Designing a nanobody against a Glutamicibacter PadR family regulator

The binder covers a patch of this PadR family transcriptional regulator where helices meet a pair of strands and their connecting loop. The surface mixes exposed aromatic rings, basic side chains and accessible backbone groups.

Target sequence: MRGTKTYNQLKRAFLPFAVLKSIQQGHTHGYAILQELEAMEISGIKSGTLYPLLRTLEEDGLVAATWETSDRGPARKIFELTADGKRNFEEMRNWIDTLT

Starting nanobody: QVQLVESGGGLVQAGGSLRLSCAASERISSLGAVGWFRQAPGKEREFVAAIIISDDRTDYADSVKGRFTISRDNNKNTISLQMNSLKPEDTAVYYCAALDPDIGDWEFEEETHWGQGTQVTVSS

Modelled complex:
Amino acid sequence: MRGTKTYNQLKRAFLPFAVLKSIQQGHTHGYAILQELEAMEISGIKSGTLYPLLRTLEEDGLVAATWETSDRGPARKIFELTADGKRNFEEMRNWIDTLT
Amino acid sequence: QVQLVESGGGLVQAGGSLRLSCAASERISSLGAVGWFRQAPGKEREFVAAIIISDDRTDYADSVKGRFTISRDNNKNTISLQMNSLKPEDTAVYYCAALDPDIGDWEFEEETHWGQGTQVTVSS
């Protein structure tokens, strides 16, 4: 039942897990994270939703943010999972597996 | 809402120099990054240089490395772009741009603070 309110609410409830998964897969900056969320079929997420969530994840000690410079493009802020972030991601994944 | 105002543009002969300046309406120390982009007629806006405010690290497009230097003056609350060895292909409107500390990604153009631009024309 794609497109139902209940279905979309469930996908949005998994947004923190999806963001951690995206970072774990190597999507380390905000725009890349948004593109991966679309690929996960979590649509309609904008910067105004993503960045407060990233801040919460950082405050919880699950991600770390640093500025990175590169030879190819403008400096940007990147996000990586911390040790706690990796552990919490695996615990969330395991718990989700029990639901399926 | 930070406002950015560029100055220092103009007409210069190839091989010459110009210094662009960007004044900010708020303290630059409250921003995440400040940079310069440019847009030539009929082309997309492209990255030129940026400075990360927290530690003064700088970043440059390959096409300007060694010729352009971005710097910051906290006393004047400005970011400058020293442009040396100018070439006709450097002709463009140059925009000062800034990111809030949390955003950190220039690809969100609506989250980026843009100046009005200053014209740089390099004659051959």
């Amino acid at each position: 039942m794609r497109g139902t309110k209940t279905y979309n609410q469930l996908k949005r409830a998994f947004l923190p897990f999806a963001v951690l998964k995206s970072i774990q897969q190597g999507h380390t900056h905000g725009y890349a994270i948004l593109q991966e969320l679309e690929a996960m079929e979590i649509s309609g997420i904008k910067s105004g939703t993503l960045y407060p969530l990233l801040r919460t994840l950082e405050e919880d000690g699950l991600v770390a943010a640093t500025w990175e410079t590169s030879d190819r493009g403008p400096a940007r802020k990147i996000f990586e999972l911390t040790a706690d972030g990796k552990r919490n991601f695996e615990e969330m994944r395991n718990w989700i597996d029990t639901l399926t | 809402q930070v406002q950015l105002v560029e100055s220092g543009g103009g007409l210069v002969q190839a091989g010459g120099s110009l210094r662009l300046s960007c004044a900010a309406s708020e303290r630059i120390s409250s921003l995440g990054a400040v940079g310069w982009f440019r847009q030539a007629p009929g082309k997309e806006r492209e990255f030129v240089a940026a400075i990360i405010i927290s530690d003064d690290r700088t970043d440059y497009a390959d096409s300007v490395k060694g010729r352009f230097t971005i710097s910051r003056d906290n006393n004047k609350n400005t970011i400058s772009l020293q442009m040396n060895s100018l070439k006709p292909e450097d002709t463009a409107v140059y925009y000062c741009a800034a990111l809030d500390p949390d955003i950190g990604d220039w690809e969100f153009e609506e989250e980026t603070h843009w100046g009005q631009g200053t014209q740089v024309t390099v004659s051959s």

All structures and binding outcomes here come from computation, and none has been measured. Numbering runs sequentially along each chain, with no antibody scheme. Replacements are always in the binder, and each mutant is built on and compared with the reference, the best design so far.

1. R57→L. In CDR2, R57 hydrogen-bonds to the backbone of target W67. The replacement is predicted to weaken binding sharply, and the model cannot place the binder reliably. Leucine's side chain cannot make that bond, which may contribute.

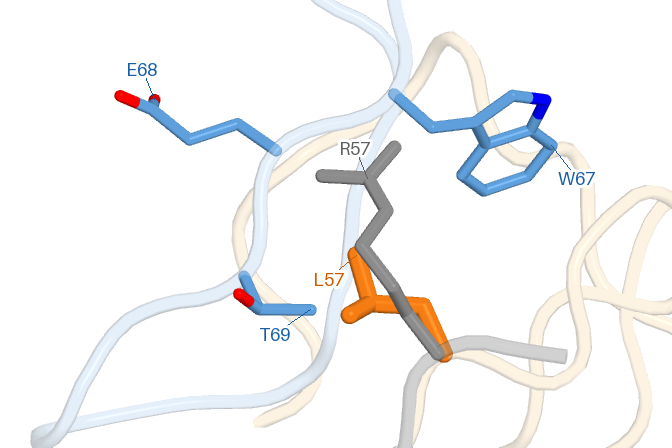
R57→L near target W67, E68 and T69, with the old side chain gray, the new one orange and target residues blue. These views use one predicted model apiece and draw its polar contacts as dashes; the text follows the consensus of the predictions, so the two can differ.

2. D55→N + R57→L. The same arginine is replaced along with its CDR2 neighbor D55, which has no consistent target contact. The modelled interaction gets stronger, and this becomes the reference. L57 rests against target T69, and binder E107 gains a salt bridge to target R76, though binder K65 loses one to target D71. N55 makes no lasting contact, so the contacts do not explain why it rescues L57. Perhaps removing both opposite charges suits the loop better than removing one.

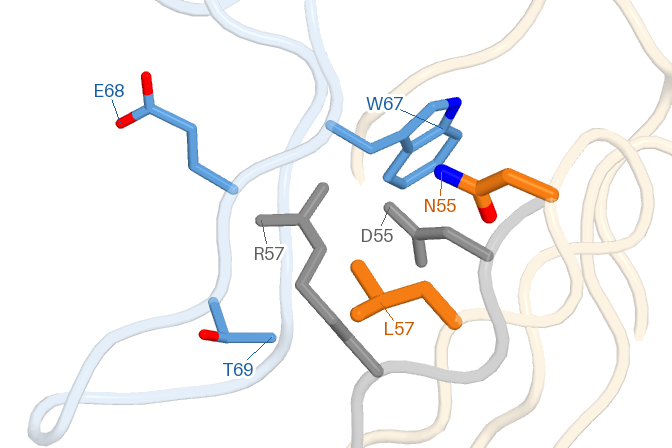
D55→N + R57→L, with target W67, E68 and T69.

3. D102→L + F108→N + E111→D. In CDR3, D102 forms a salt bridge with target R55, F108 lies against target G30, Y31, L34, S47 and Y51, and E111 hydrogen-bonds to target S47. The combination is predicted to boost binding, and all three are carried forward. L102 nestles against target Y51, P52 and R55, N108 touches only Y31, and D111 keeps the S47 bond. Binder D105 trades a hydrogen bond to target H29 for one to Y51. Leucine plausibly suits those rings, but the credit cannot be divided here.

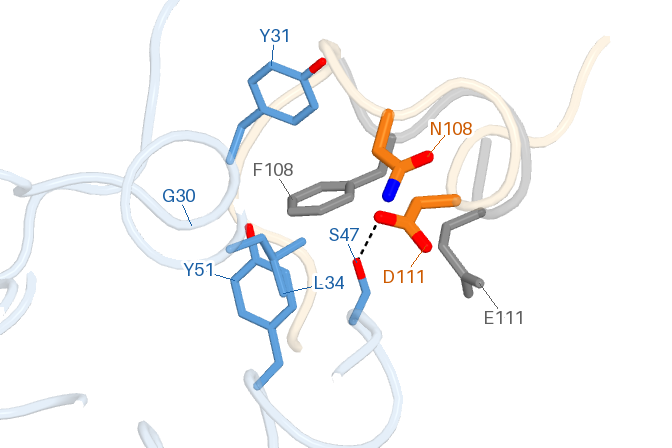
F108→N and E111→D, with target G30, Y31, L34, S47 and Y51.

4. E110→D. This CDR3 glutamate only grazes target K46. Predicted binding is essentially unchanged, so the reference stays. D110 has no regular partner, suggesting that the position contributes little.

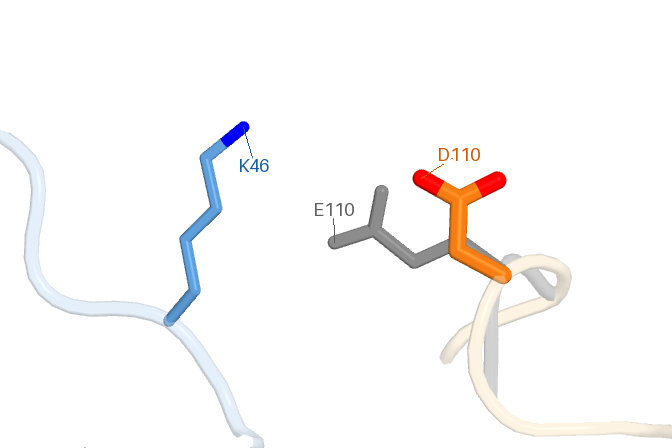
E110→D beside target K46.

5. S54→I + L57→R + E107→R. S54 brushes target W67, L57 contacts target W67 and T69, and E107 lies against target Y31 while pairing with R76. The mutant underperforms badly in silico and has no dependable docking arrangement. An arginine facing target R76 is a likely liability, although either CDR2 replacement could add to the damage.

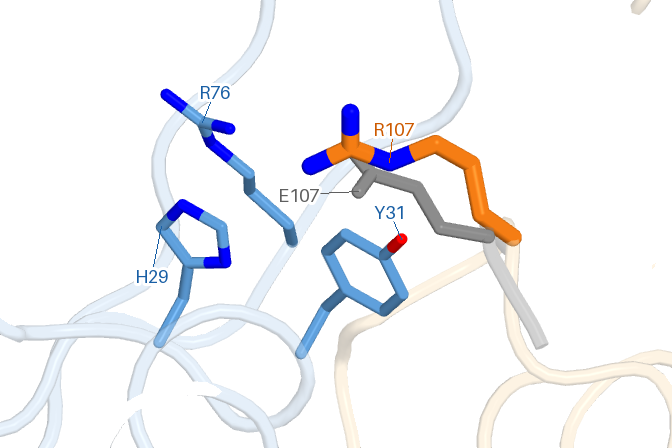
E107→R, with target H29, Y31 and R76.

6. S54→M + I103→F + G104→S. Besides the light touch of S54 on target W67, this involves I103, which leans on target Y51, and G104, whose backbone hydrogen-bonds to Y51 and the target K77 backbone. These replacements are expected to hurt greatly. The binder's position becomes uncertain, possibly because larger side chains crowd a closely fitted stretch of CDR3.

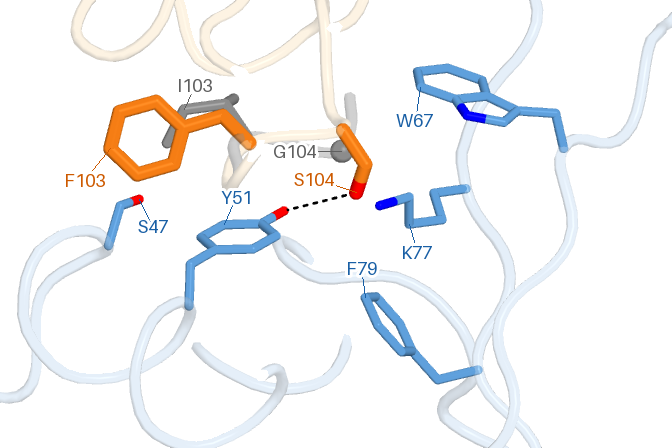
I103→F and G104→S, with target S47, Y51, W67, K77 and F79.

7. G104→V + D105→S + D111→Q. G104 links to target Y51 and K77, and D111 to target S47. D105 hydrogen-bonds to Y51 and the backbone of target G30 and Y31, and touches R76. The modelled interaction gets much weaker, with no trustworthy complex. Valine may strain a backbone shape that glycine allows, and both carboxylates are gone, so there are several suspects.

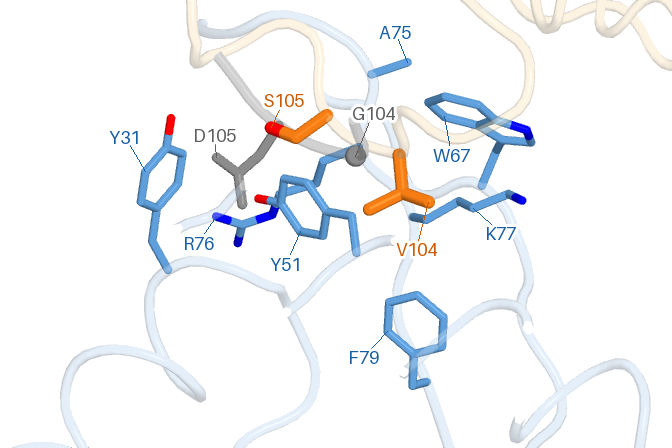
G104→V and D105→S, with target Y31, Y51, W67, R76 and K77.

8. D59→I. In CDR2, D59 sits against target T69, P74 and A75 and hydrogen-bonds to the A75 backbone. The swap is predicted to diminish binding. I59 contacts target W67, T69 and A75, while binder L57 loses its hold on W67 and T69. Binder W106 picks up a bond to the A75 backbone, but this apparently does not make up for losing the aspartate and the L57 contacts.

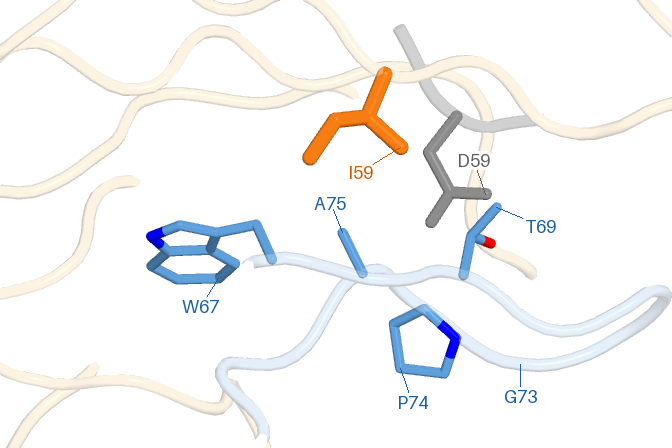
D59→I, with target W67, T69, P74 and A75.

9. I103→F + E107→R + E109→K. I103 contacts target Y51, E107 engages target Y31 and R76, and E109 has no stable partner. Predicted binding falls steeply, and no convincing binding mode emerges. Two charge reversals near a basic surface could be responsible, as could the bulkier ring at 103.

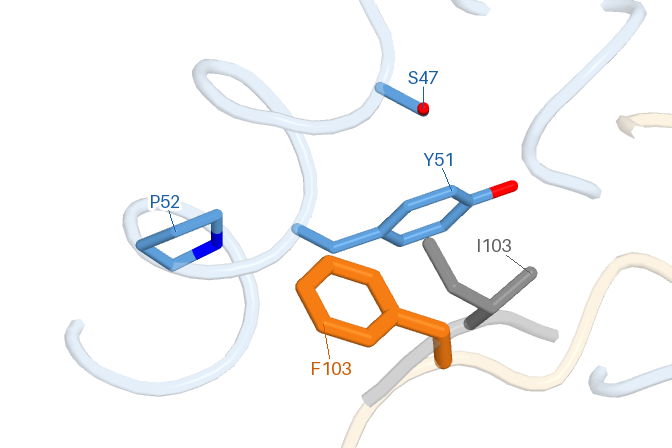
I103→F, with target S47, Y51 and P52.

10. I52→L + L57→F + I103→R. Binder I52 and L57 both touch target W67, L57 also reaches T69, and I103 meets target Y51. In silico, this mutant falls far below the reference and cannot be docked with certainty. Reshaping the nonpolar contacts of CDR2 and CDR3 together may spoil the fit, but no single replacement can be blamed.

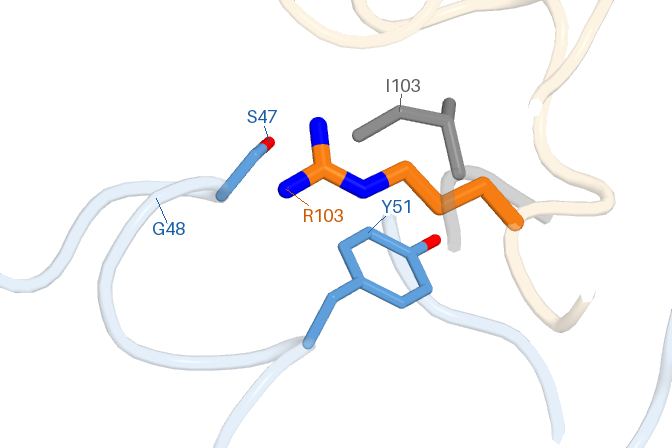
I103→R, with target S47, G48 and Y51.

11. G104→L + D111→Q. G104 supplies backbone bonds to target Y51 and K77, and D111 bonds to target S47. The pair is predicted to weaken binding severely, leaving the complex poorly defined. Every mutant that gives position 104 a side chain fares this way, which suggests a need for glycine, though each carries other replacements too.

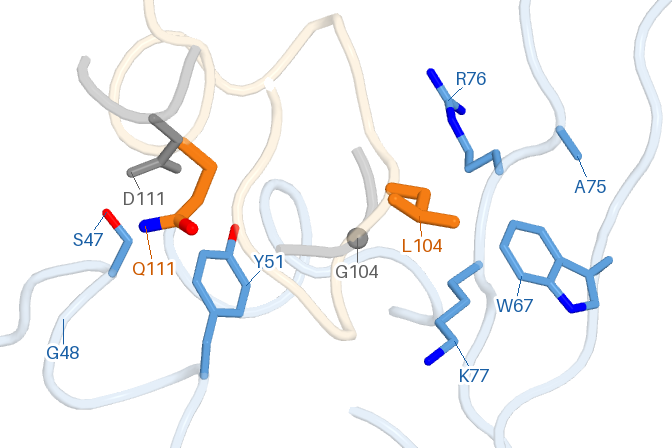
G104→L + D111→Q, with target S47, Y51, W67 and K77.

12. E107→R. The glutamate that contacts target Y31 and pairs with R76 is now replaced alone. This is expected to hurt. R107 puts positive charge close to target R76, binder D105 loses its bonds to Y51 and the Y31 backbone, and binder N108 leaves Y31. Repulsion is the likely cause. The loss is smaller than in mutants 5 and 9, so their other replacements probably matter too.

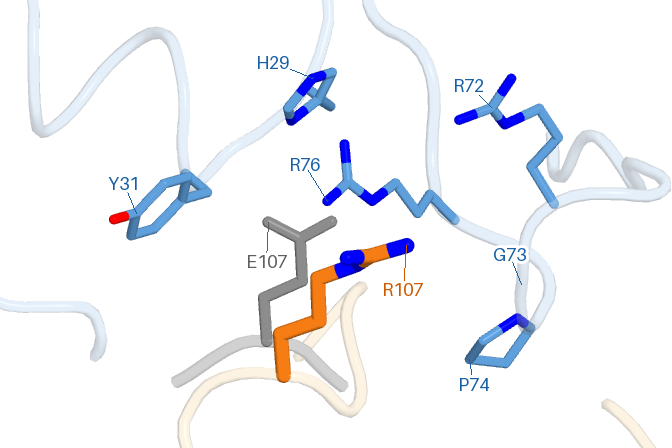
E107→R, with target H29, Y31, P74 and R76.

13. D105→N + E107→I. D105 bonds to target G30, Y31 and Y51, E107 touches Y31, and both meet target R76. The modelled interaction gets far weaker, and the binder finds no reliable placement. Asparagine is nearly the shape of aspartate, so losing negative charge beside R76 is a reasonable explanation, although the two effects are not separated.

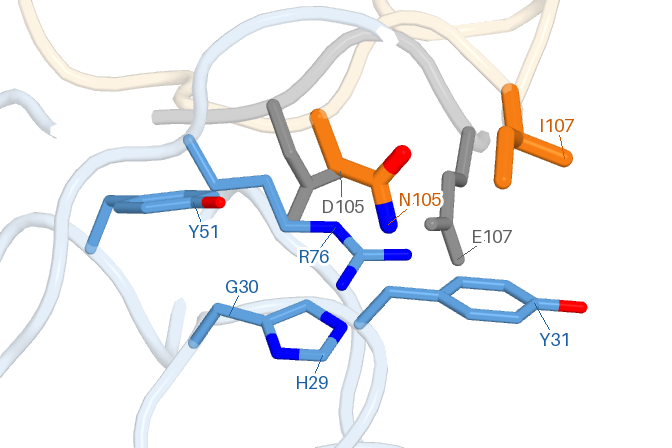
D105→N + E107→I, with target H29, G30, Y31, Y51 and R76.

14. L99→P. Early in CDR3, L99 makes only glancing contact with target W67. Proline is predicted to diminish binding substantially. P99 does settle against W67, but the binder shifts: its L57 loses W67, and its D59 loses target A75, hydrogen bond included. Proline's constrained backbone may redirect the loop at the expense of contacts elsewhere.

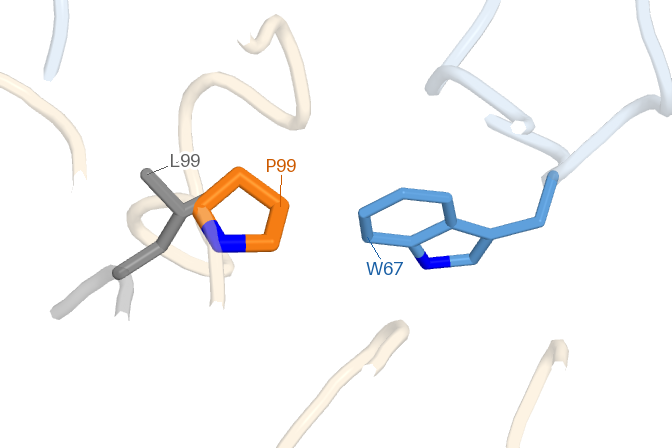
L99→P beside target W67.

15. L102→S + E107→Y. L102 covers target Y51, P52 and R55, while E107 contacts target Y31 and R76. The mutant underperforms in silico. S102 only skims target Y51 and K77. Y107 touches and hydrogen-bonds to Y31, but the R76 salt bridge is gone. Either the lost nonpolar surface or the lost charge could account for the decline.

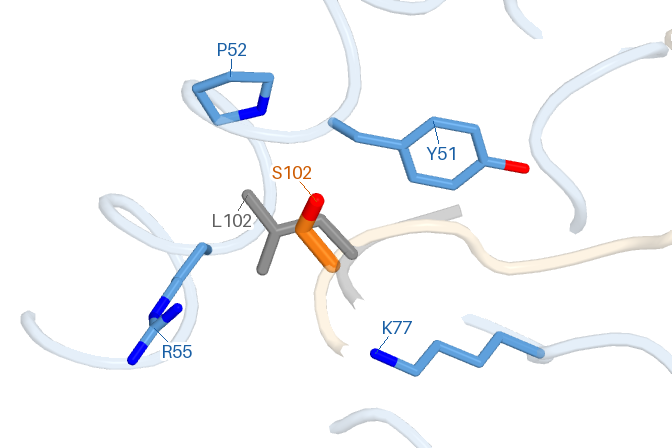
L102→S, with target Y51, P52, R55 and K77.

16. P101→K. This CDR3 proline has marginal contact with target K77. Lysine is expected to help, and the mutant becomes the reference. K101 has no persistent target partner, so direct contacts do not explain the gain. Removing proline might let the loop settle more comfortably.

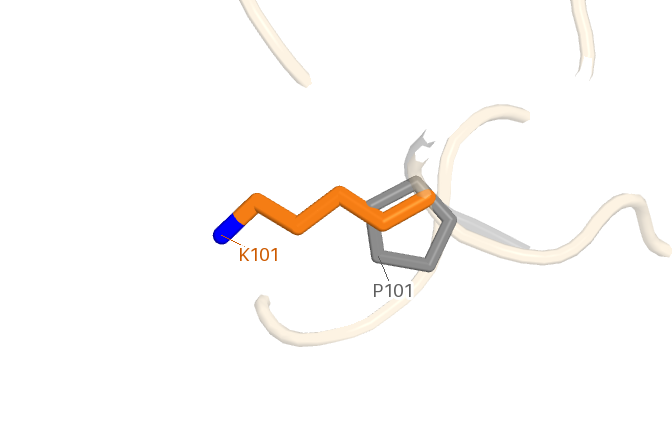
P101→K, with no target residue close enough to be drawn.

17. D111→E. The aspartate that hydrogen-bonds to target S47 reverts to the starting glutamate. The change is predicted to weaken binding, so D111 stays. E111 still touches S47 but loses the bond, and binder N108 loses target Y31. Since glutamate makes that bond in the starting design, the shorter reach probably suits this particular version of the loop.

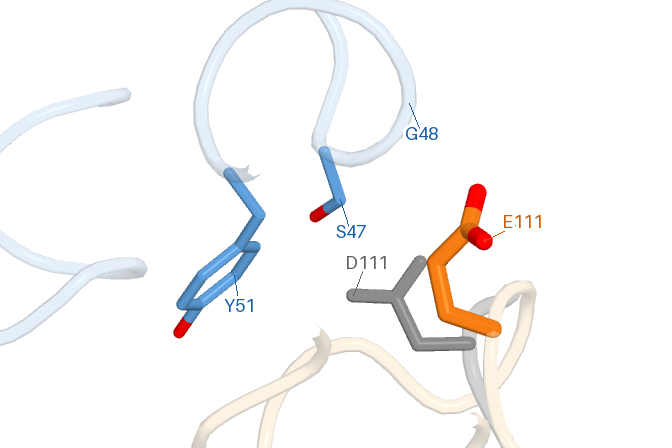
D111→E, with target S47, G48 and Y51.

The best design overall is mutant 16, carrying D55→N + R57→L + P101→K + D102→L + F108→N + E111→D. Its predicted binding is far stronger than that of the starting nanobody, and its interface is modelled with confidence.

Final nanobody: QVQLVESGGGLVQAGGSLRLSCAASERISSLGAVGWFRQAPGKEREFVAAIIISNDLTDYADSVKGRFTISRDNNKNTISLQMNSLKPEDTAVYYCAALDKLIGDWENEEDTHWGQGTQVTVSS

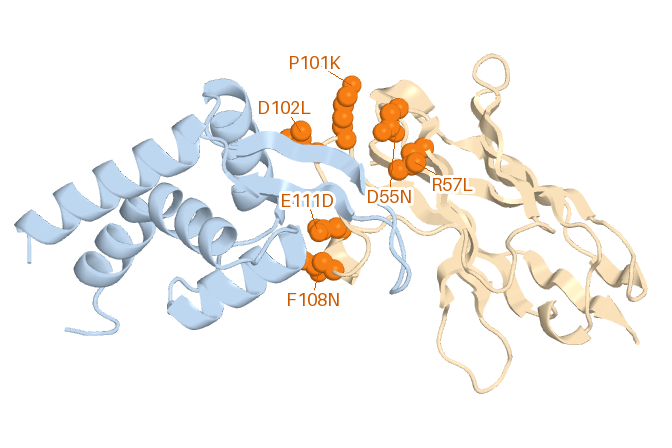
The whole final complex, with the target pale blue, the binder pale orange and side chains that differ from the start as orange spheres.

For this target, the predictions favor a CDR3 that combines nonpolar contact, backbone hydrogen bonds and well-placed acids. Binder L102 and I103 cover target Y51, with L102 extending to P52 and R55, and G104 brings the backbone up to Y51 and K77. Acidic D105 and E107 suit the region around target Y31 and R76, where binder N108 also touches Y31, and the short D111 suits target S47. The support for E107 and D111 includes single replacements, whereas positions 102 to 105 and 108 are tested only in combinations.

On the strand and loop side, the predictions favor aliphatic I52 and L57 against target W67, with L57 accompanied by N55. Binder D59 bonds to the target A75 backbone, while binder F47 and W106 rest on target P74. Lysine is preferred to proline at binder position 101, for unclear reasons. The changes to avoid are positive charge facing target R76, proline at 99, isoleucine in place of D59 and, less certainly, extra bulk at 103 or 104 or loss of the acid at 105.